Mutations in a minibinder designed against Immunity protein 50

Target, Immunity protein 50 from Myroides odoratus (possibly a single domain of it): MMNILDIVDNSTFLNKIYPDGLVHFSLGNFVLTQDRITMVLHEETEPAIRVEKWSEWGKDYNIVAIELLGTVIHKATINNWQNNKESVSFEQDIFVQDDQLNIQFKGVDWHIEFALSTLVFQRCSTYLKS

Starting binder, 88 residues: MSEDDKPKLIGKIVREDDDRGLKVFVYVVEYKDDDGDLYYVLHVIFIFSDDDAPFDNDMRIITIRLPYDADSLPKIDDIVDELIKEVR

Predicted structure:
Amino acid sequence: MMNILDIVDNSTFLNKIYPDGLVHFSLGNFVLTQDRITMVLHEETEPAIRVEKWSEWGKDYNIVAIELLGTVIHKATINNWQNNKESVSFEQDIFVQDDQLNIQFKGVDWHIEFALSTLVFQRCSTYLKS
Amino acid sequence: MSEDDKPKLIGKIVREDDDRGLKVFVYVVEYKDDDGDLYYVLHVIFIFSDDDAPFDNDMRIITIRLPYDADSLPKIDDIVDELIKEVR
């Protein structure tokens, strides 16, 4: 099973702060436009290095919100998204097949699937969640 | 609908212009229309970054359709070069 960072282009900064990939994230907003999807992942792991502009982990922030852009949507299935409770406890299945990036997330009574040609890192920001 | 009808990523081009903090990803995708005829689309993603803030990129995206013929793929480098001159 691949980590989601394994399929992300423009990932140099992300690989620096998360050299072991994203392992403890919840799913934020998904935004679909005509030919694109933006997904936000909320990683709850301390970065491997200090990022000066983010100040102190645990005090000033405990979430790194990572924005990814996907394009050429071959499949998008969203079932019962309203049942997602911002949990990091859900099933992930990420794989490449026929030059498509397949991303599947399943929780209790909700499920999302995407098949994309590309996934590109755009930006990340930080916030403090109680 | 069969797997052969799905778009296919057939190429990826990366360009950089360090003077402008610009990185460009070009994804070359082969599509099949409703009549079964093939065509190409270039998905061009421009990423502007600042060395001081590598976590906050400005991103711009365009697409370019090309006919499925022998002249299209060889033109891609020239098309991308021209786009890079014009972007900002």

The binder's strands lie against target L69, V72, T118, V120 and Q122, with target D9 and N10 alongside. A binder loop carries F55 to target F13, V51, K53 and W54 and pairs backbones with target C124. All structures and changes in binding are computed, and none is measured in the laboratory. Each mutant is made from the best design so far and compared with it.

L9->V/F55->E is predicted to make the binder bind no differently. In the loop, E55 gives up target V51 but keeps the other contacts of F55 and forms a salt bridge with target K53, which may compensate. On the first strand, V9, like leucine, only grazes the target.

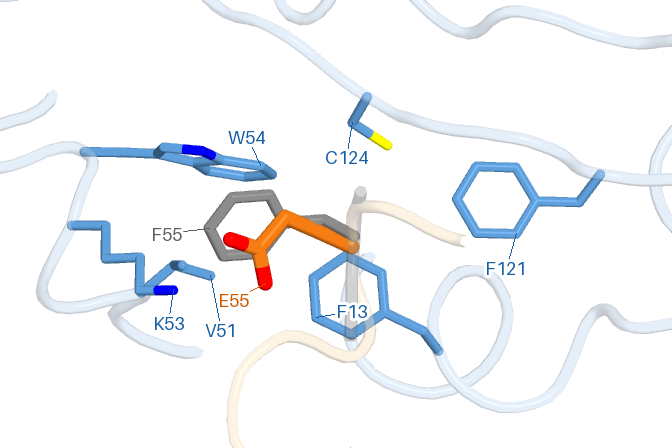
F55->E among target F13, V51, K53 and W54, with the old side chain in gray, the new one in orange and target residues in blue. Dashes in these pictures mark polar contacts in a single prediction; the description keeps to bonds found in a majority of the models.

For Y27->F/F55->L/D56->P, binding probably stays unchanged. Strand residue F27 lacks the hydroxyl that bonded to target D9, and loop positions 55 and 56 let go of the target. The binder shifts and makes new contacts with target T71 and V120, which may offset these losses.

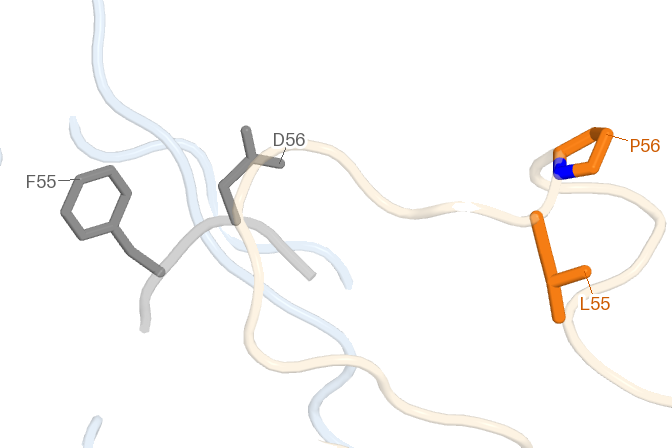
F55->L/D56->P, with the old binder overlaid on the new pose.

Following E3->K/A53->W, the binder is expected to bind as tightly as before. K3 turns a like-charge encounter with target D98 into a salt bridge, and the binder's W53 rests against target K53. Both loop contacts look favorable, yet bring no evident gain.

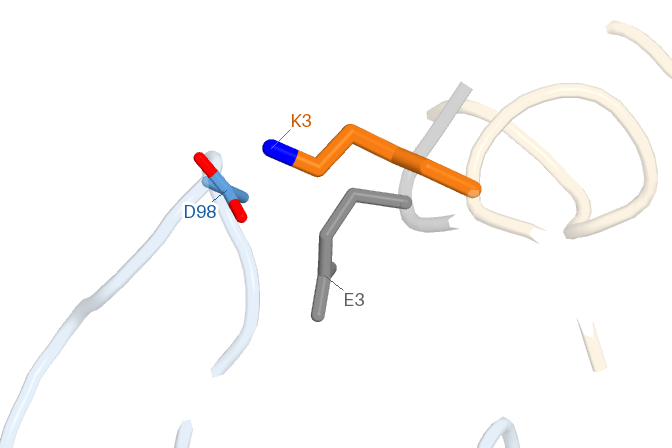
E3->K beside target D98.

The K12->Q/V29->Q/I45->M change seems to hurt predicted binding. These strand mutations add a hydrogen bond from Q29 to target S117 and packing of M45 on target V120. However, neutral Q12 loses the salt bridge to target D9, and packing elsewhere on target L69, V72 and V120 recedes.

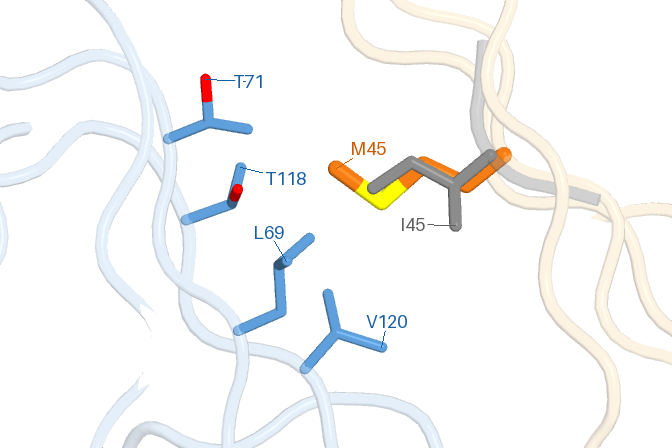
I45->M near target L69, T71, T118 and V120.

L9->K/F25->Y/M59->L makes the modelled binding better, and this mutant becomes the best design so far. K9 reaches target D99 and hydrogen-bonds to the backbone of target S117, while the new hydroxyl of Y25 bonds to the backbone of target N10. On the fourth strand, L59 retains target L69 and Q122 but releases V120. The added hydrogen bonds are a plausible cause, though no mutation is isolated.

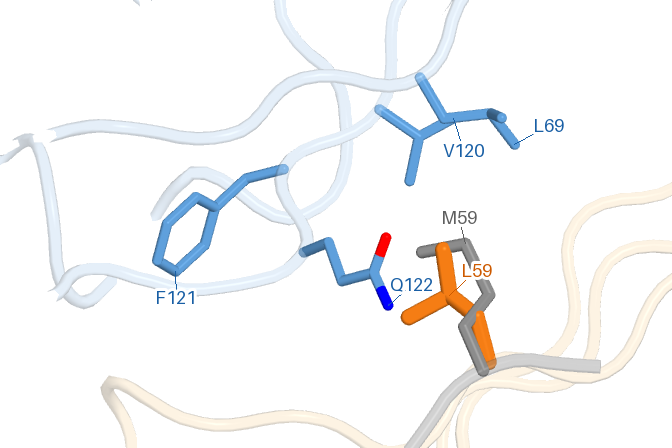
M59->L near target L69, V120 and Q122.

With P54->A/F55->H/I61->E, binding probably deteriorates. A54 scarcely reaches target F13, where proline packed, and H55 loses target V51 and K53. On the fourth strand, E61 trades packing on target R36 and L69 for a salt bridge with R36, apparently too little to replace the lost nonpolar contact.

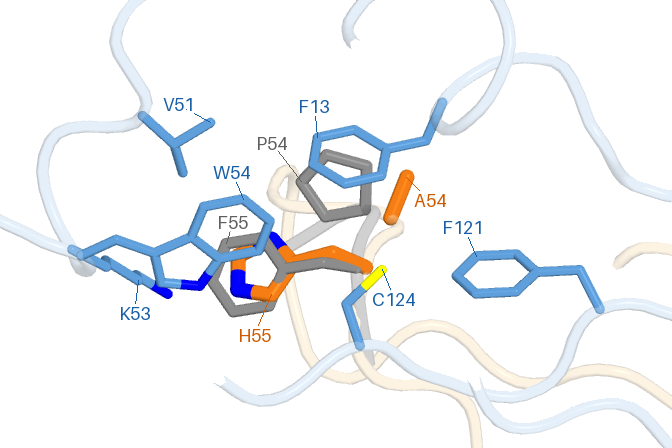
F55->H/P54->A near target F13, V51, K53 and W54.

Following P54->N/F55->E, the binder is predicted to bind less tightly. E55 again pairs with target K53 but now misses target W54 as well as V51, and N54 only brushes target F13. Since E55 was tolerated earlier beside proline, suspicion falls on losing P54, whose ring may both cover F13 and stiffen the loop.

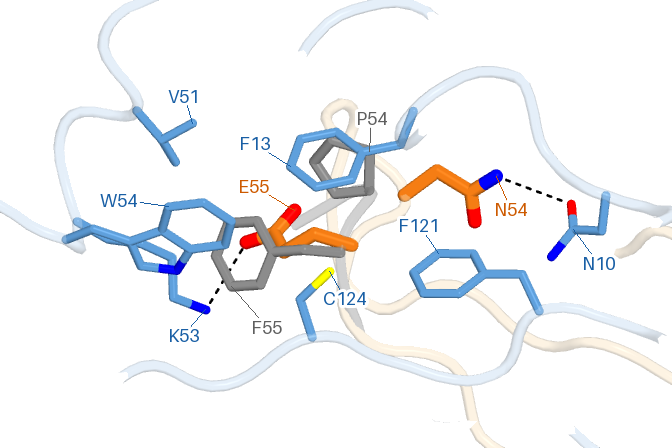
F55->E/P54->N near target F13, K53 and W54.

The I47->V/F55->D change seems to do nothing to predicted binding. The shorter V47, on the third strand, withdraws from target N10. D55 keeps packing on target F13 and W54, hydrogen-bonds to W54 and forms a salt bridge with target K53, so polar contacts may substitute for the aromatic ring.

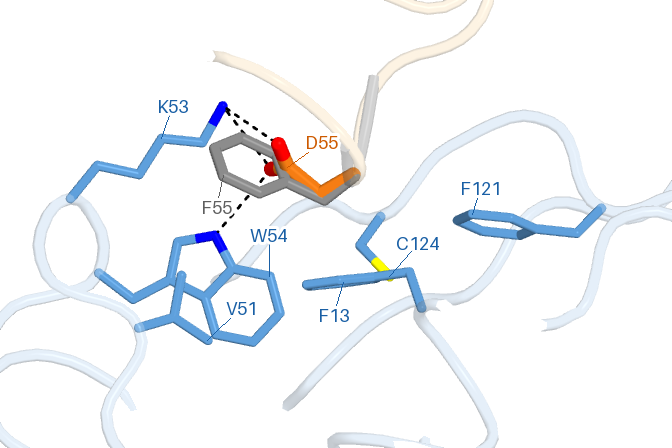
F55->D near target F13, K53 and W54.

I45->T/L59->Q makes the computed binding far worse. I45 lay lightly against target L69, T71, T118 and V120, whereas T45 has no stable contact. Q59 hydrogen-bonds to target Q122 but leaves target L69. Two polar replacements probably suit this largely nonpolar patch poorly.

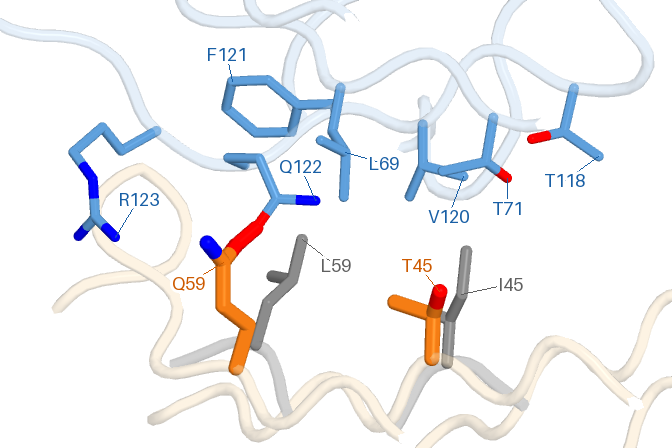
L59->Q/I45->T near target L69, T71, V120 and Q122.

For Y25->F/D69->P, binding probably weakens. F25 still packs on target D9 and N10 but cannot hydrogen-bond to the N10 backbone. Binder loop position 69 makes no lasting contact in either form, so the missing hydroxyl is the likelier cause, although proline could affect the fold.

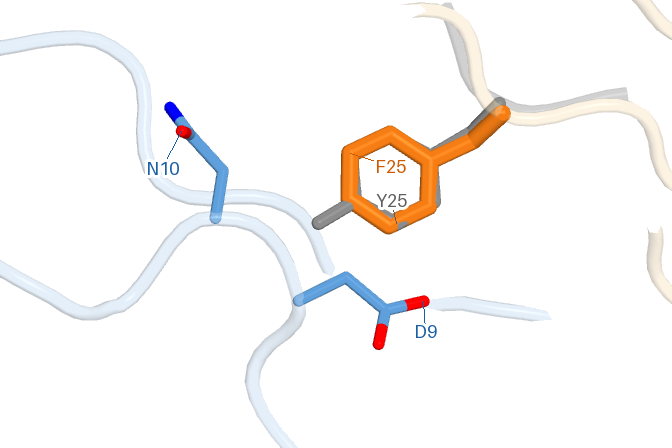
Y25->F beside target D9 and N10.

Following P54->V/F55->V, the binder is expected to bind far less tightly. V54 hardly meets target F13, and V55 retains only F13 and the backbone pairing with target C124. Valine offers neither the reach of phenylalanine nor a charge for target K53.

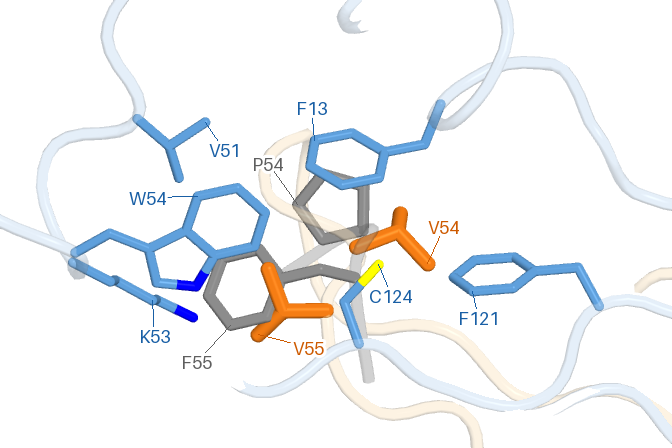
F55->V/P54->V near target F13, V51, K53 and W54.

The D19->K/I47->V/F55->D change seems to leave predicted binding where it was. V47 and D55 behave as before, with D55 engaging target K53 and W54. The only addition is a charge reversal at loop position 19, which has no stable target contact and no apparent effect.

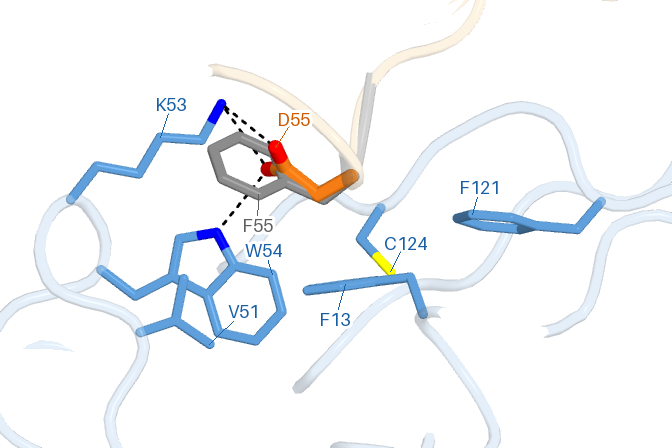
F55->D among target F13, V51, K53 and W54.

P54->A/L59->G makes the modelled binding worse. A54 leaves target F13, and G59 has no side chain to offer target L69 or Q122. The binder shifts, breaking the hydrogen bonds from Y25 to target N10 and from Y27 to target T118.

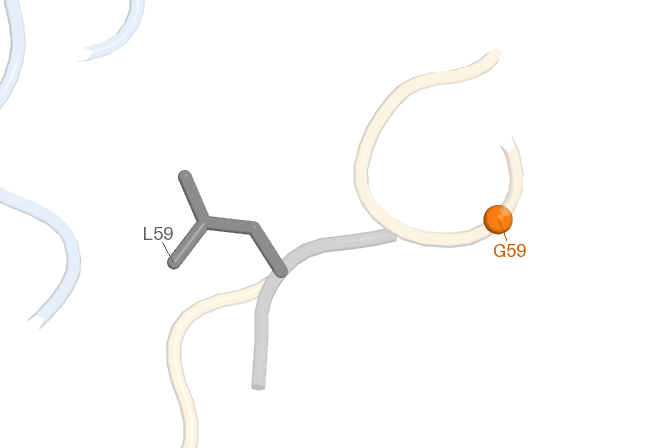
L59->G, with the old binder overlaid on the new pose.

For K6->R/V29->I, binding probably improves, and both mutations are carried forward. On the second strand, the larger I29 packs on target V72, which valine only grazed. Loop position 6 has no consistent contact before or after. The added packing may explain the gain, despite a lost hydrogen bond from Y27 to target T118.

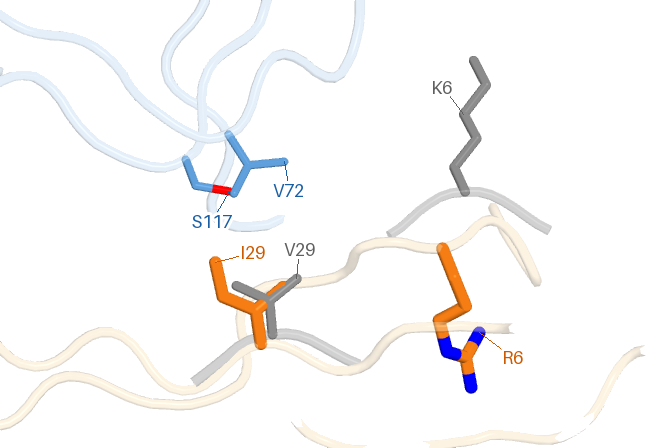
V29->I/K6->R, with target V72 and S117.

Following Y25->H/Y31->N/F55->M, the binder is predicted to bind less tightly. H25 hydrogen-bonds to target D9 but loses tyrosine's packing and its bond to target N10. Strand residue N31 gives up slight contact with target D35 and V72, and M55 misses target V51 and K53. Any of these losses could contribute.

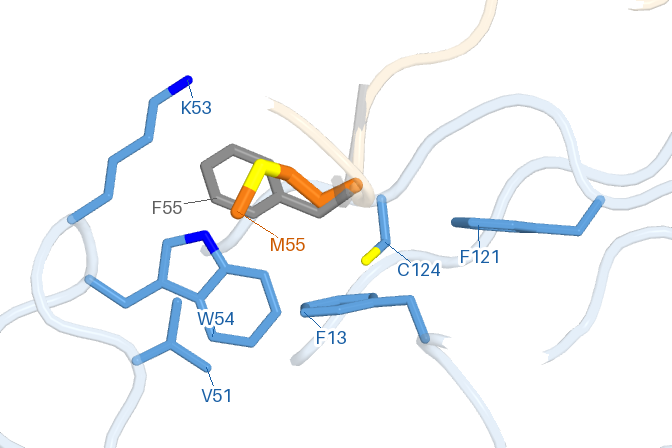
F55->M near target F13, V51, K53 and W54.

The Y27->T/I29->S change seems to help predicted binding, and the mutant becomes the best design so far. T27 packs on target S117 in place of tyrosine's contacts with target D9 and T118, while S29 only skims target V72. Elsewhere, binder K9 forms a salt bridge with target D99, and binder K23 and H43 hydrogen-bond to target N10 and D35, respectively. Smaller side chains on the second strand may let these neighbors settle against the target.

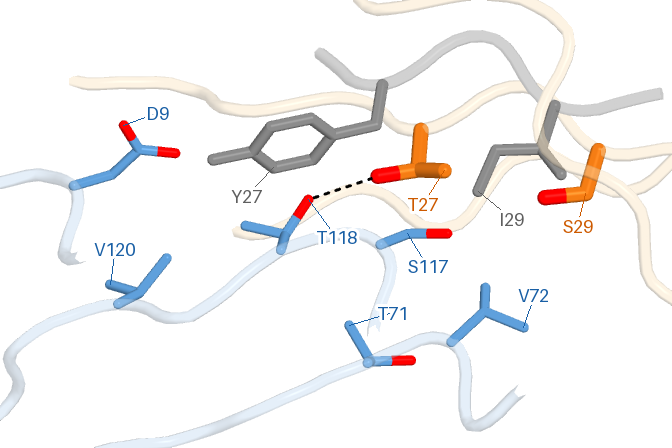
Y27->T/I29->S near target D9, V72, S117 and T118.

T27->Y/I45->V makes the computed binding far worse. Y27 hydrogen-bonds to target D9 and T118, but binder K9 and H43 lose target D99 and D35. The shorter V45 also gives up the packing that I45 now makes on target T71 and V120.

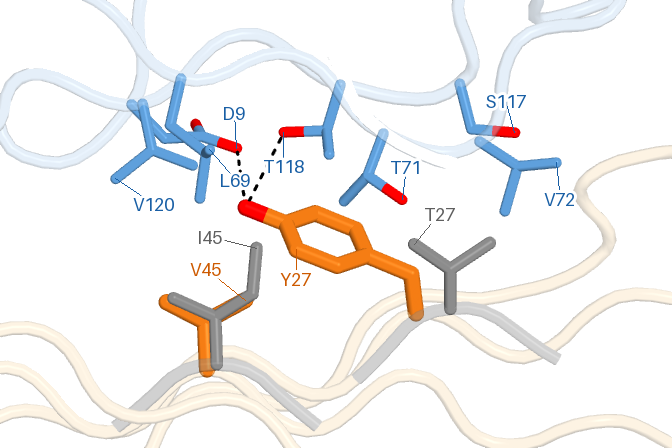
T27->Y/I45->V near target D9, T71, T118 and V120.

With T27->Y/F55->D, binding probably deteriorates sharply. Y27 again trades target S117 for D9 and T118, and binder K9 loses its salt bridge to target D99 and its hydrogen bond to target S117. D55 pairs with target K53 and was tolerated earlier, which points toward the tyrosine.

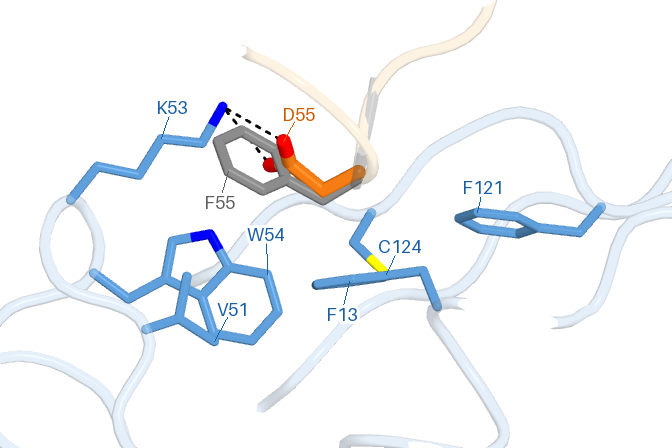
F55->D beside target F13, K53 and W54.

Following T27->Y/A53->D/P74->K, the binder is expected to bind far less tightly. Loop residue D53 gains a salt bridge with target K53, and helix position 74 stays clear of the target. Y27 returns to target D9 and T118, while binder K23 loses target N10. The recurring losses suggest that tyrosine, at least alongside S29, disrupts neighboring polar contacts.

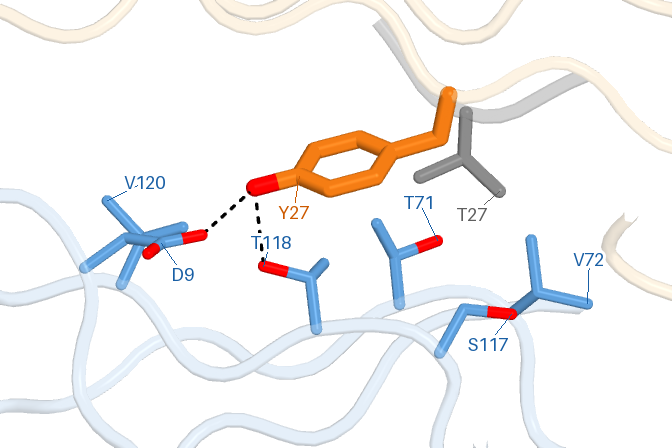
T27->Y near target D9, S117, T118 and V120.

The best design overall carries K6->R/L9->K/F25->Y/Y27->T/V29->S/M59->L. It is predicted to bind far better than the starting binder, with a confidently modelled interface.

Final binder: MSEDDRPKKIGKIVREDDDRGLKVYVTVSEYKDDDGDLYYVLHVIFIFSDDDAPFDNDLRIITIRLPYDADSLPKIDDIVDELIKEVR

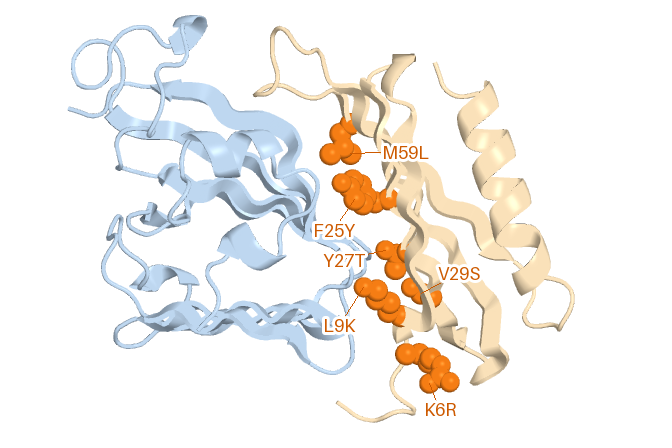
The final complex, with the target in pale blue, the binder in pale orange and side chains that differ from the start as orange spheres.

The predictions favor a binder with nonpolar packing supported by well-placed polar contacts. Binder I45, L59 and I61 cover target T71, V120, L69 and R36, and mutants with smaller or polar residues at these positions fare worse. P54 belongs against target F13, since every mutant replacing it loses ground, although none does so alone. Position 55 is more tolerant: phenylalanine is retained, but with P54 present an acid paired with target K53 can serve.

Among polar contacts, the predictions favor lysine at 9 for target D99 and S117, tyrosine at 25 for the backbone of target N10, and the small pair T27 and S29. The final design also keeps K12 against target D9, D56 against target R123, and the backbone pairing of N57 and F55 with target Q122 and C124. Restoring tyrosine at 27 in this setting is best avoided, as is giving up packing for a new salt bridge or hydrogen bond on the nonpolar patch.